# Leucines, Rings and Acids: Reading a Nanobody's Interface

How do you hold on to a surface that is greasy in one place and acidic in the next? That is the problem here. The target is the HPr(Ser) kinase/phosphorylase N-terminal domain-containing protein from a Clostridiales bacterium, possibly just one domain of it. The binder is a nanobody, numbered sequentially along its chain. Every structure and outcome below is computed by a predictive model, not measured, and real binding may differ.

Target: MTVNKAINSLSLEIINLTDGDRNIDGGYTGDLLSWVMGKAFYGDAWITIMSNVNILAVSSLLDFSCIILAENVEISDELKAMAAQKGINLLRSEKSSYTLCTELGKLL

Starting nanobody: QVQLVESGGGLVQAGGSLRLSCAASGFPFSERPMWWYRQAPGKEREWVAAINSKTGEAWYADSVKGRFTISRDNAKNTVYLQMNSLKPEDTAVYYCNVKPRPESLIRRNYWGQGTQVTVSA

Structure prediction before any mutation:
Amino acid sequence: MTVNKAINSLSLEIINLTDGDRNIDGGYTGDLLSWVMGKAFYGDAWITIMSNVNILAVSSLLDFSCIILAENVEISDELKAMAAQKGINLLRSEKSSYTLCTELGKLL
Amino acid sequence: QVQLVESGGGLVQAGGSLRLSCAASGFPFSERPMWWYRQAPGKEREWVAAINSKTGEAWYADSVKGRFTISRDNAKNTVYLQMNSLKPEDTAVYYCNVKPRPESLIRRNYWGQGTQVTVSA
């Protein structure tokens, strides 16, 4: 399962796409940074409603395959620009975190 | 072969300080984020700190923020944890960690053997 295939299967909006061939090795959902840092794994697709710039630093440290922003959360121009600068696959969906986890889980 | 060796643990009174070291070998250390975890008796291993490979940007668990500082020396392939204002609840075995990366030969989490830190009241 690649980021490109997940975009197509889940109808994800592309905010920044640096490497669509990146493999998705698992998934994590969470909105508390310290829990994400302690429990998520490399190659996870990270489903979250947090849209502050700190999510990009966390993604870089954990080497996530992508970030999927749930519930059509607002995205600043700064977040988009920094995602491109850091080479992070940043995606958005109108779906809830629960729905995204359920649908992504069927694909993995 | 990936190898991580922690050192610098010991017995210290509350309010004291210790500096932990983790010597790393067998992988491109300067390209990898490094992590510290700890495990107290009867508890799950918990995340403590992490440091980025290029920028030196660091992240801390809330329980240690402001007291602990992670740093690295890429010339010595070593990551450090400076622990100040130690409390009895910091008593644990401390482990350094490097996480897997798909495009490298690092296929699993690697952990050191750990170093014991004991903080007495």

Look at the target's site first. Its helices offer Met37, Ala57, Val58, Leu61 and Leu62, all greasy. A nearby loop adds two aromatic rings, Phe41 and Tyr42, and the acids Asp25 and Asp44 lie close by. On the starting binder, Pro33, Trp35 and Asn52 pack on target Leu61, while Trp47 and Trp59 cover target Met37. In CDR3, the binder's Pro100 and Pro102 rest on target Tyr42, and its Glu103 sits uncomfortably near target Asp63, acid beside acid. This is the first baseline. Each mutant is compared with the baseline of its moment and replaces it only if predicted to be better.

## CDR3 and CDR2 against the leucines and Tyr42

Q: Is the K99T mutant worth synthesizing if the goal is tighter binding?

A: No, it is predicted to bind worse, so the baseline stays. Lys99, in CDR3, packs on target Leu62. The model cannot settle where Thr99 goes, so there are no new contacts to compare. A likely factor is that threonine lacks lysine's long, charged chain.

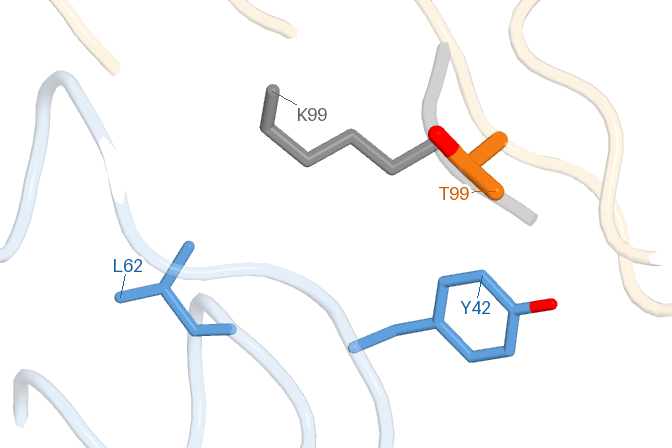
Close-up of K99T laid onto the earlier design's pose, near target Tyr42 and Leu62, with the old side chain gray, the new one orange and the target's residues blue. Each close-up shows one of several predicted models, with close polar atoms joined by dashes; a bond that most other predictions lack is treated as absent in the text.

Q: Is binding to the target worse or better with P102L?

A: Neither; it is predicted to be about unchanged, and the baseline stays. Pro102 packs on target Tyr42 from CDR3, whereas Leu102 only grazes Tyr42 and Asp25. Elsewhere, the binder's Arg107 now packs on target Phe41 and forms a salt bridge with target Asp44. Perhaps that gain offsets the loss.

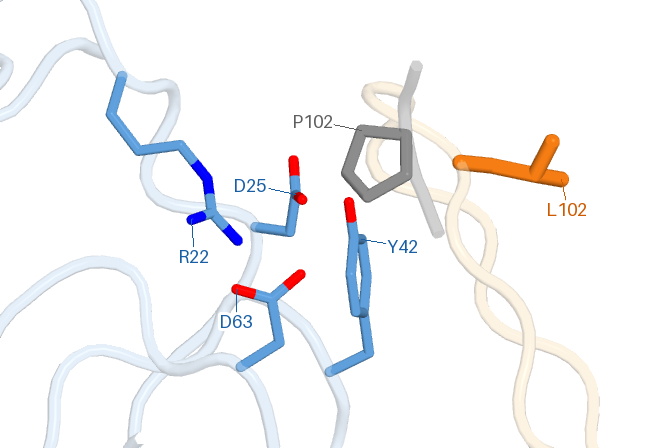
Close-up of P102L with target Arg22, Asp25, Tyr42 and Asp63.

Q: Before A50Y, I51W and N52F go on the order sheet together, do they hurt binding to the target?

A: Yes, binding is expected to suffer, and the baseline stays. In CDR2, Ala50 just touches target Met37, Ile51 makes no steady contact and Asn52 packs on target Leu61. The mutant gets no reliable placement. Three bulky aromatics may simply be too much for this space, but nothing here tells us which swap does the harm.

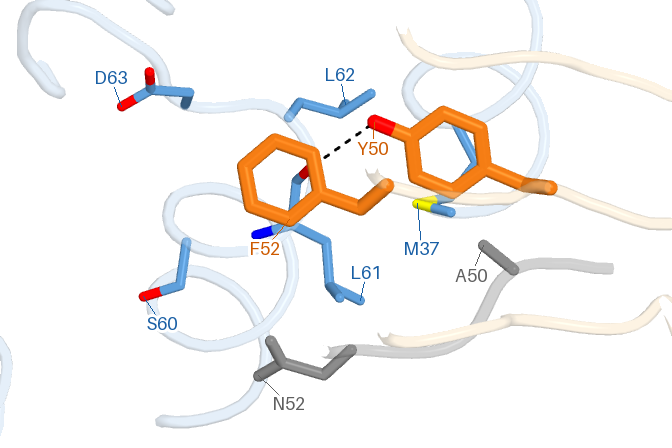
Close-up of A50Y and N52F, with target Met37, Ser60, Leu61, Leu62 and Asp63.

Q: Rate K99Y as a modification to the binder's binding.

A: Harmful, most likely, by the model's prediction; the baseline stays. We are back at Lys99 and its packing on target Leu62. Tyr99 brings a large ring, yet again the model finds no placement it trusts. Like threonine, tyrosine lacks lysine's flexible, charged chain, which may be what is missed.

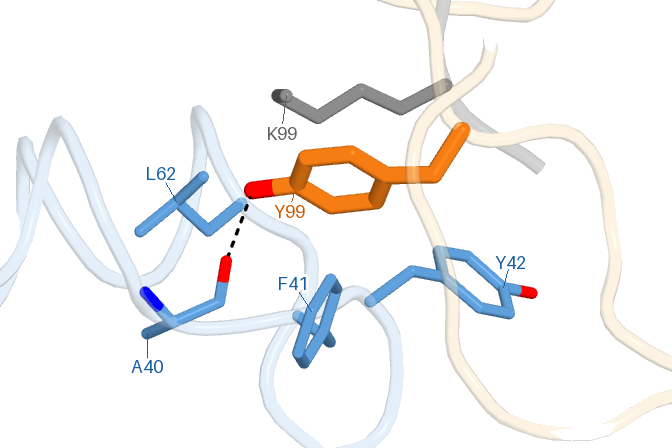
Close-up of K99Y with target Ala40, Phe41, Tyr42 and Leu62.

Q: Should we expect R101E, P102L and N109K, made together, to boost binding?

A: No, expect a decline, says the prediction, and the baseline stays. In CDR3, Arg101 lightly touches target Tyr42 and Asp63, Pro102 packs on Tyr42, and Asn109 brushes target Phe41. The mutant's pose is too uncertain to read. R101E puts a negative charge where an acid already sits nearby, a plausible problem, but the three swaps are not separated.

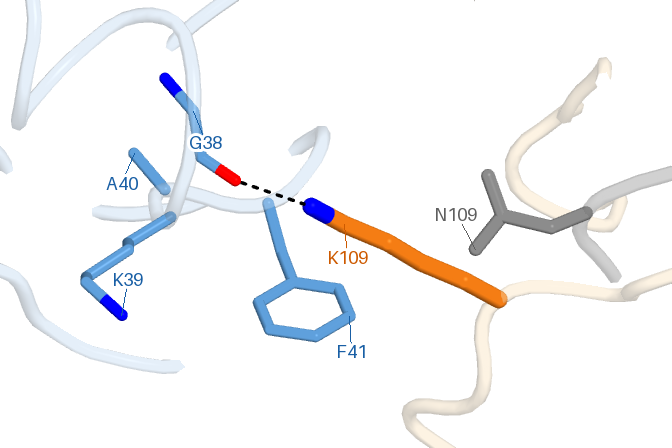
Close-up of N109K with target Gly38, Lys39, Ala40 and Phe41.

## All three loops over the helix and the aromatic loop

Q: Is the mutant carrying W35Y, E57D and S104P worth synthesizing for tighter binding?

A: Yes, likely worth it: binding is predicted to improve, and this becomes the baseline. In CDR1, Trp35 packs on target Met37, Leu61 and Leu62; Tyr35 keeps only Leu62. In CDR2, Glu57 has no steady contact, while Asp57 grazes Leu61. In CDR3, residue 104 touches nothing steadily before or after.

The whole pose shifts. The binder's Pro33 moves from target Leu61 to Leu62, and its Asn52 side chain now hydrogen-bonds to the backbones of target Ser60 and Leu61. Lys99 and Pro102 lose their packing on Leu62 and Tyr42. The new hydrogen bonds may help, but no single swap can claim the credit.

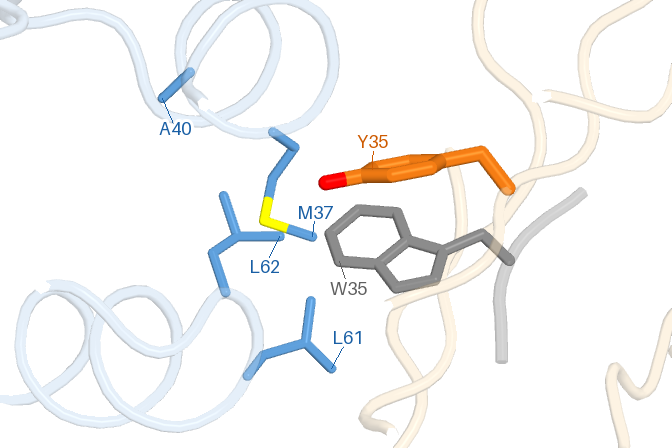
Close-up of W35Y with target Met37, Ala40, Leu61 and Leu62.

Q: Is binding to the target worse or better with R107H?

A: Worse, and by a large margin in the prediction; the baseline stays. Arg107, in CDR3, packs on target Phe41 and forms a salt bridge with target Asp44. For His107 the model offers no dependable pose. Histidine is shorter and often uncharged, so it is probably a poorer partner for an acid.

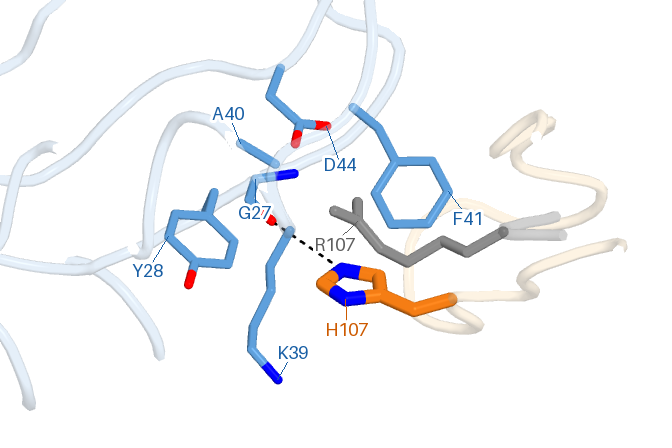
Close-up of R107H with target Gly27, Tyr28, Lys39, Ala40, Phe41 and Asp44.

Q: Before P100V goes on the order sheet, does it hurt binding to the target?

A: No, it is actually predicted to help, and it becomes the baseline. Pro100, in CDR3, barely meets target Phe41; Val100 lightly touches both Phe41 and Tyr42. The larger changes are in its neighbors. The binder's Arg32 packs on target Tyr42 and its side chain hydrogen-bonds to it, while Arg101 adds a hydrogen bond to Tyr42 from its own backbone. The binder's Lys54 loses a salt bridge with target Asp63. The gains around Tyr42 may outweigh that loss.

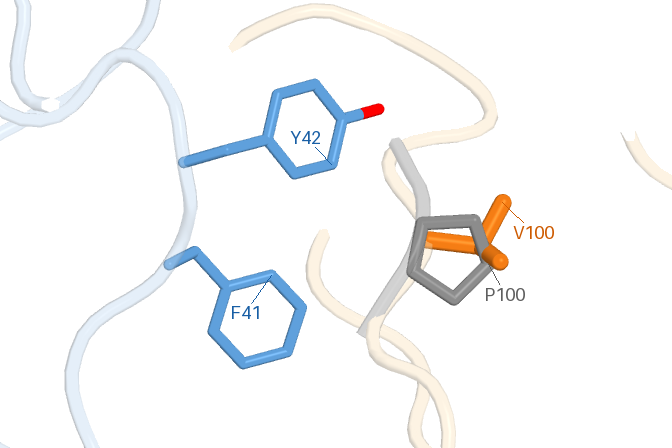
Close-up of P100V with target Phe41 and Tyr42.

Q: Rate P33I as a modification to the binder's binding.

A: Beneficial, most likely, with a large predicted improvement; it becomes the baseline. Pro33, in CDR1, packs on target Leu62, and Ile33 covers both Leu61 and Leu62. Around it, the binder's Tyr37 packs on target Gly38, Asp57 on Leu61 and Trp59 on Val58. Two hydrogen bonds disappear, from Arg32 to target Tyr42 and from Asn52 to the backbone of Ser60. A larger greasy side chain against two leucines is the likely advantage.

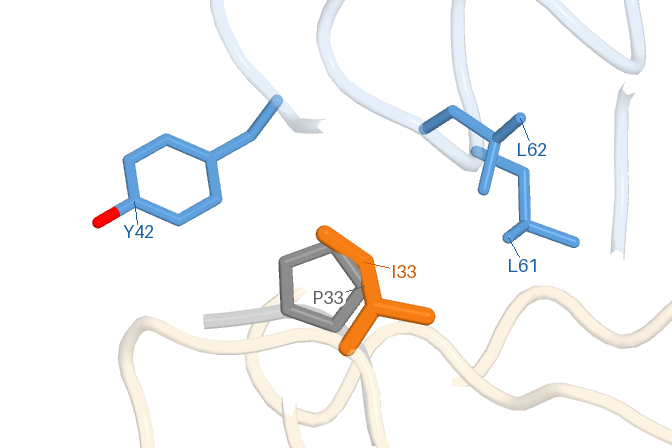
Close-up of P33I with target Tyr42, Leu61 and Leu62.

## CDR2 on the helix, CDR3 beside it

Q: Should we expect W59L to boost binding?

A: No, expect a decline, according to the model, and the baseline stays. Trp59, in CDR2, packs on target Met37, Asn54, Ala57 and Val58. Leu59 keeps Met37 and Val58 and picks up Leu61, but loses Asn54 and Ala57. The binder's Asp57 also comes off Leu61. Leucine is probably too small to cover the same ground.

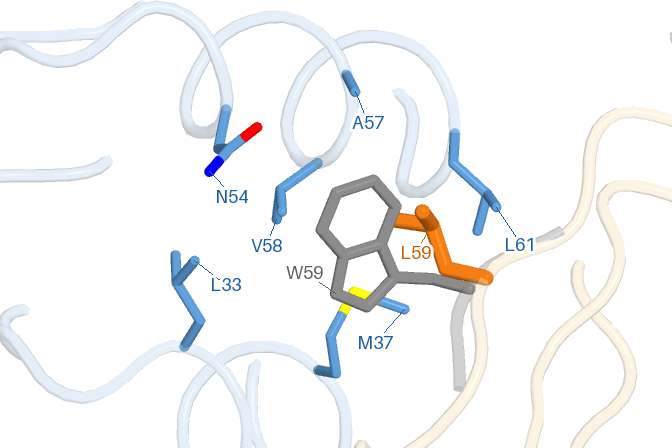
Close-up of W59L with target Leu33, Met37, Asn54, Ala57, Val58 and Leu61.

Q: Is the K99P mutant worth synthesizing if the goal is tighter binding?

A: No, it probably binds worse, the model predicts, so the baseline stays. Since the pose shifted, Lys99 has a different job: its side chain hydrogen-bonds to the backbone of target Gly38 and packs on Lys39 and Phe41. Pro99 keeps only Phe41. The binder's Ile33 gains target Tyr42, and Tyr35 trades Leu62 for packing and a backbone-directed hydrogen bond at Met37, while Tyr37 loses Gly38. Proline's side chain has neither charge nor hydrogen-bonding ability, which may explain the drop.

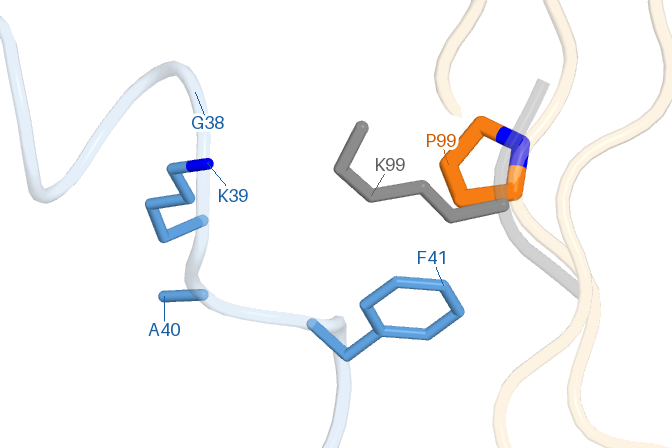
Close-up of K99P with target Gly38, Lys39, Ala40 and Phe41.

Q: Is binding to the target worse or better with R108H?

A: Neither; it is predicted to be about unchanged, and the baseline stays. In CDR3, Arg108 only skims target Phe41, and His108 does the same. With so little contact at stake, the swap probably has little to disturb.

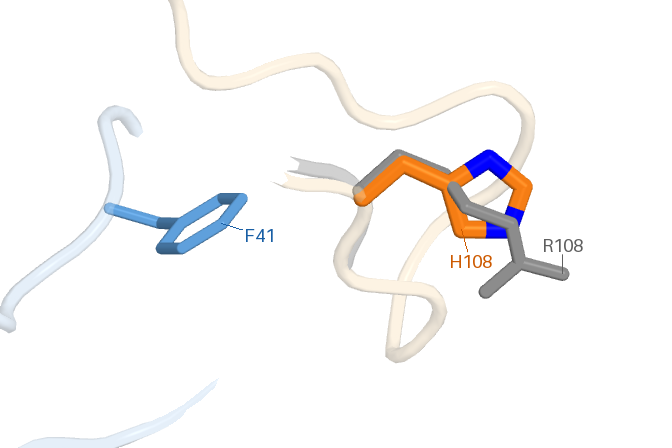
Close-up of R108H with target Phe41.

Q: Before D57Y goes on the order sheet, does it hurt binding to the target?

A: Yes, binding is predicted to suffer, and the baseline stays. Both Asp57 and Tyr57, in CDR2, pack on target Leu61. The binder's Asn52 even regains its hydrogen bond to the backbone of Ser60, while Lys99 loses its packing on target Lys39. These contacts do not clearly explain the decline.

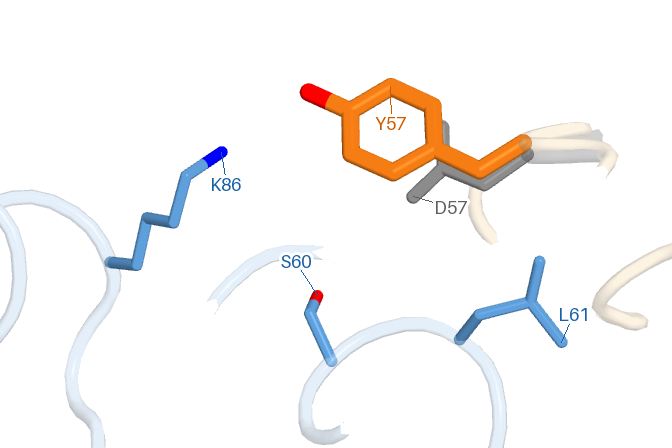
Close-up of D57Y with target Ser60, Leu61 and Lys86.

Q: Rate W59M as a modification to the binder's binding.

A: Neutral, most likely, in the model's view; the baseline stays. Compare it with leucine at the same position. Met59 gives up Trp59's contact with target Asn54 but keeps Met37, Ala57 and Val58, and adds Leu61. Methionine's longer greasy chain may be what lets it stand in for tryptophan.

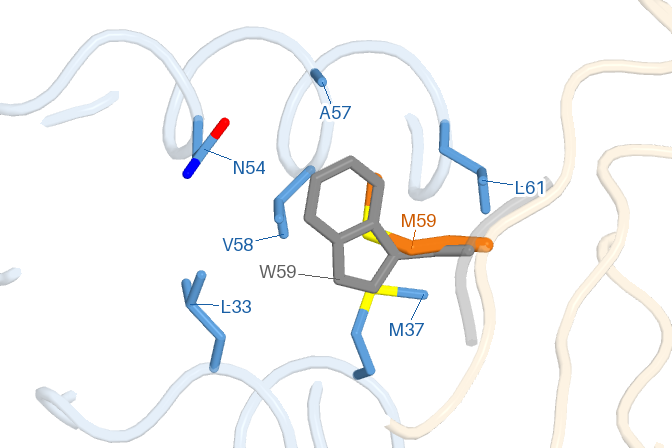
Close-up of W59M with target Leu33, Met37, Asn54, Ala57, Val58 and Leu61.

## The acidic edge and the leucine pair

Q: Should we expect R107H, now made on the newer baseline, to boost binding?

A: No, expect a decline, the model says, and the baseline stays. Arg107 packs on target Phe41, forms a salt bridge with Asp44 and hydrogen-bonds through its side chain to the backbone of Gly27. His107 keeps only Phe41. The binder's Pro104 and Asn109 also lose their packing on target Asp25 and Phe41. Losing arginine's firm positive charge beside Asp44 is the likeliest cost.

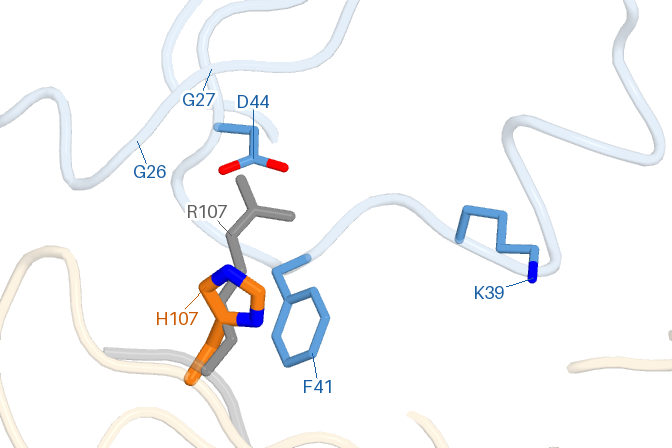
Close-up of R107H with target Gly26, Gly27, Lys39, Phe41 and Asp44.

Q: Is the Y35F mutant worth synthesizing if the goal is tighter binding?

A: Probably not; predicted binding looks about unchanged, and the baseline stays. Tyr35 and Phe35, in CDR1, both pack on target Leu62. The swap removes only a hydroxyl, which seems to matter little here.

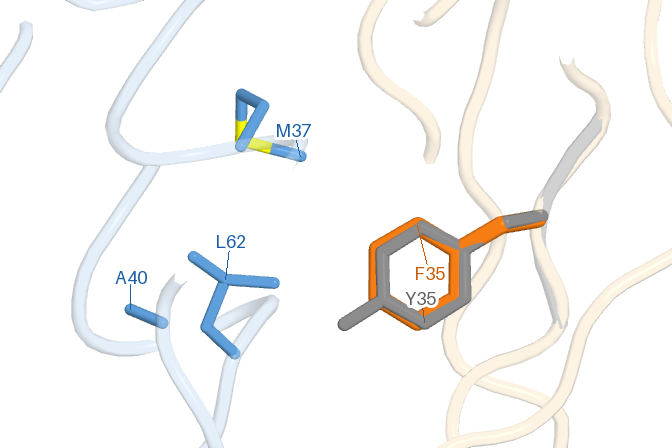
Close-up of Y35F with target Met37, Ala40 and Leu62.

Q: Is binding to the target worse or better with R101N?

A: Worse, by prediction, and the baseline stays. Arg101, in CDR3, is busy: it packs on target Asp25, Phe41 and Tyr42, forms a salt bridge with Asp44, and its side chain hydrogen-bonds to the backbones of Asp25 and Tyr42. Asn101 keeps Phe41, Tyr42 and the hydrogen bonds to Tyr42, but loses Asp25 and the salt bridge. The binder's Arg32 regains a hydrogen bond to Tyr42, while Pro104 and Asn109 lose their packing. Asparagine is shorter and uncharged, so it probably serves the acids poorly.

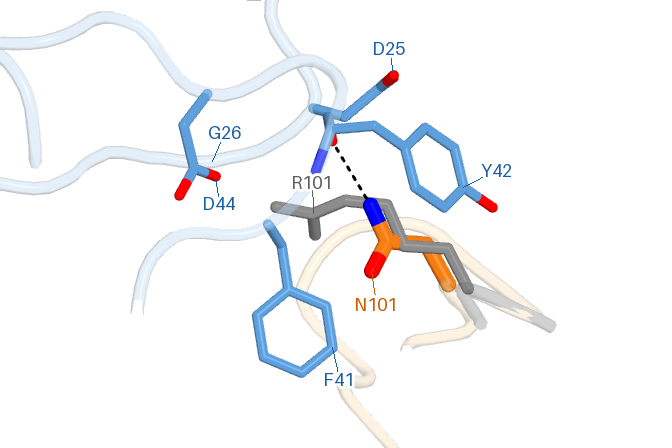
Close-up of R101N with target Asp25, Gly26, Phe41, Tyr42 and Asp44.

Q: Before I33A goes on the order sheet, does it hurt binding to the target?

A: Yes, binding is predicted to suffer badly, and the baseline stays. Ile33 packs on target Leu61 and Leu62; Ala33 just reaches Leu61. The binder's Asp57 and Lys99 lose packing on Leu61 and Lys39. Hydrogen bonds return from Arg32 to target Tyr42 and from Asn52 to the backbone of Ser60, yet they do not rescue the mutant. Alanine is probably too small to cover the leucines.

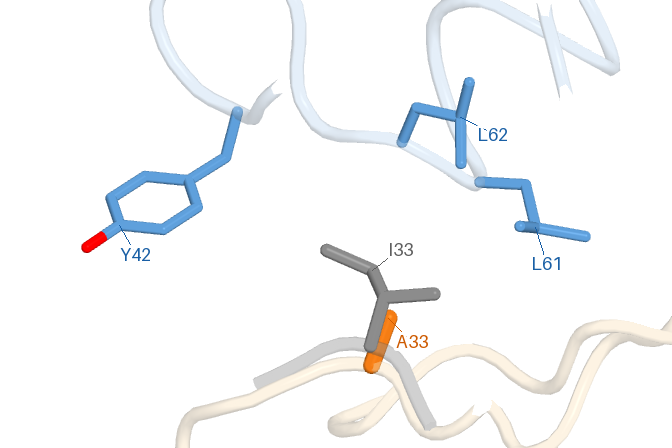
Close-up of I33A with target Tyr42, Leu61 and Leu62.

Q: Rate R107F as a modification to the binder's binding.

A: Harmful, most likely, with a large predicted loss; the baseline stays. Phe107 still packs on target Phe41, but the salt bridge with Asp44 and the hydrogen bond to Gly27's backbone are gone. Pro104 and Asn109 lose their contacts too, as they do with histidine. An uncharged ring can meet Phe41, but it cannot pair with an acid.

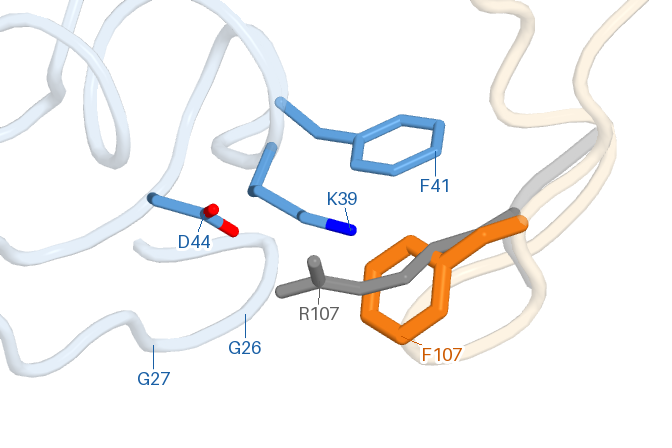
Close-up of R107F with target Gly26, Gly27, Lys39, Phe41 and Asp44.

## What this target wants from a binder

The best design carries P33I, W35Y, E57D, P100V and S104P, and is predicted to bind far better than the start.

Final nanobody: QVQLVESGGGLVQAGGSLRLSCAASGFPFSERIMYWYRQAPGKEREWVAAINSKTGDAWYADSVKGRFTISRDNAKNTVYLQMNSLKPEDTAVYYCNVKVRPEPLIRRNYWGQGTQVTVSA

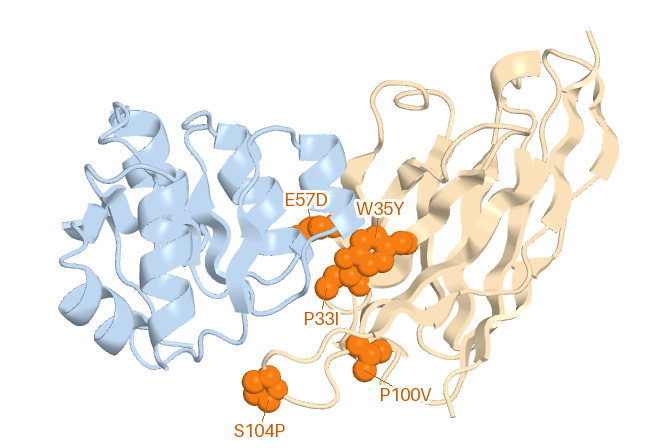
The whole final complex, with the target pale blue, the binder pale orange and the side chains that differ from the start as orange spheres.

So what do the predictions favor? Against target Leu61 and Leu62, they favor a sizable greasy side chain at binder position 33: isoleucine beats proline, and alanine falls far short. Position 35 accepts tyrosine or phenylalanine equally; whether either beats tryptophan is unclear, because W35Y came with two other swaps. Position 59 wants a long greasy reach across the helix, which tryptophan and methionine provide and leucine does not.

Toward target Asp25 and Asp44, keep arginine at 101 and 107. Asparagine at 101, and histidine or phenylalanine at 107, all lose the salt bridge or a dependable pose. Keep lysine at 99, where threonine, tyrosine and proline each do worse. Valine is preferred to proline at 100.

Avoid tyrosine at 57, though the reason is unclear, and be wary of crowding aromatics into 50 to 52 or placing an acid at 101; those last two warnings come from combined swaps. Positions 102 and 108 look forgiving, at least for the single swaps tried. In short, the model favors grease on the leucines and positive charge by the acids.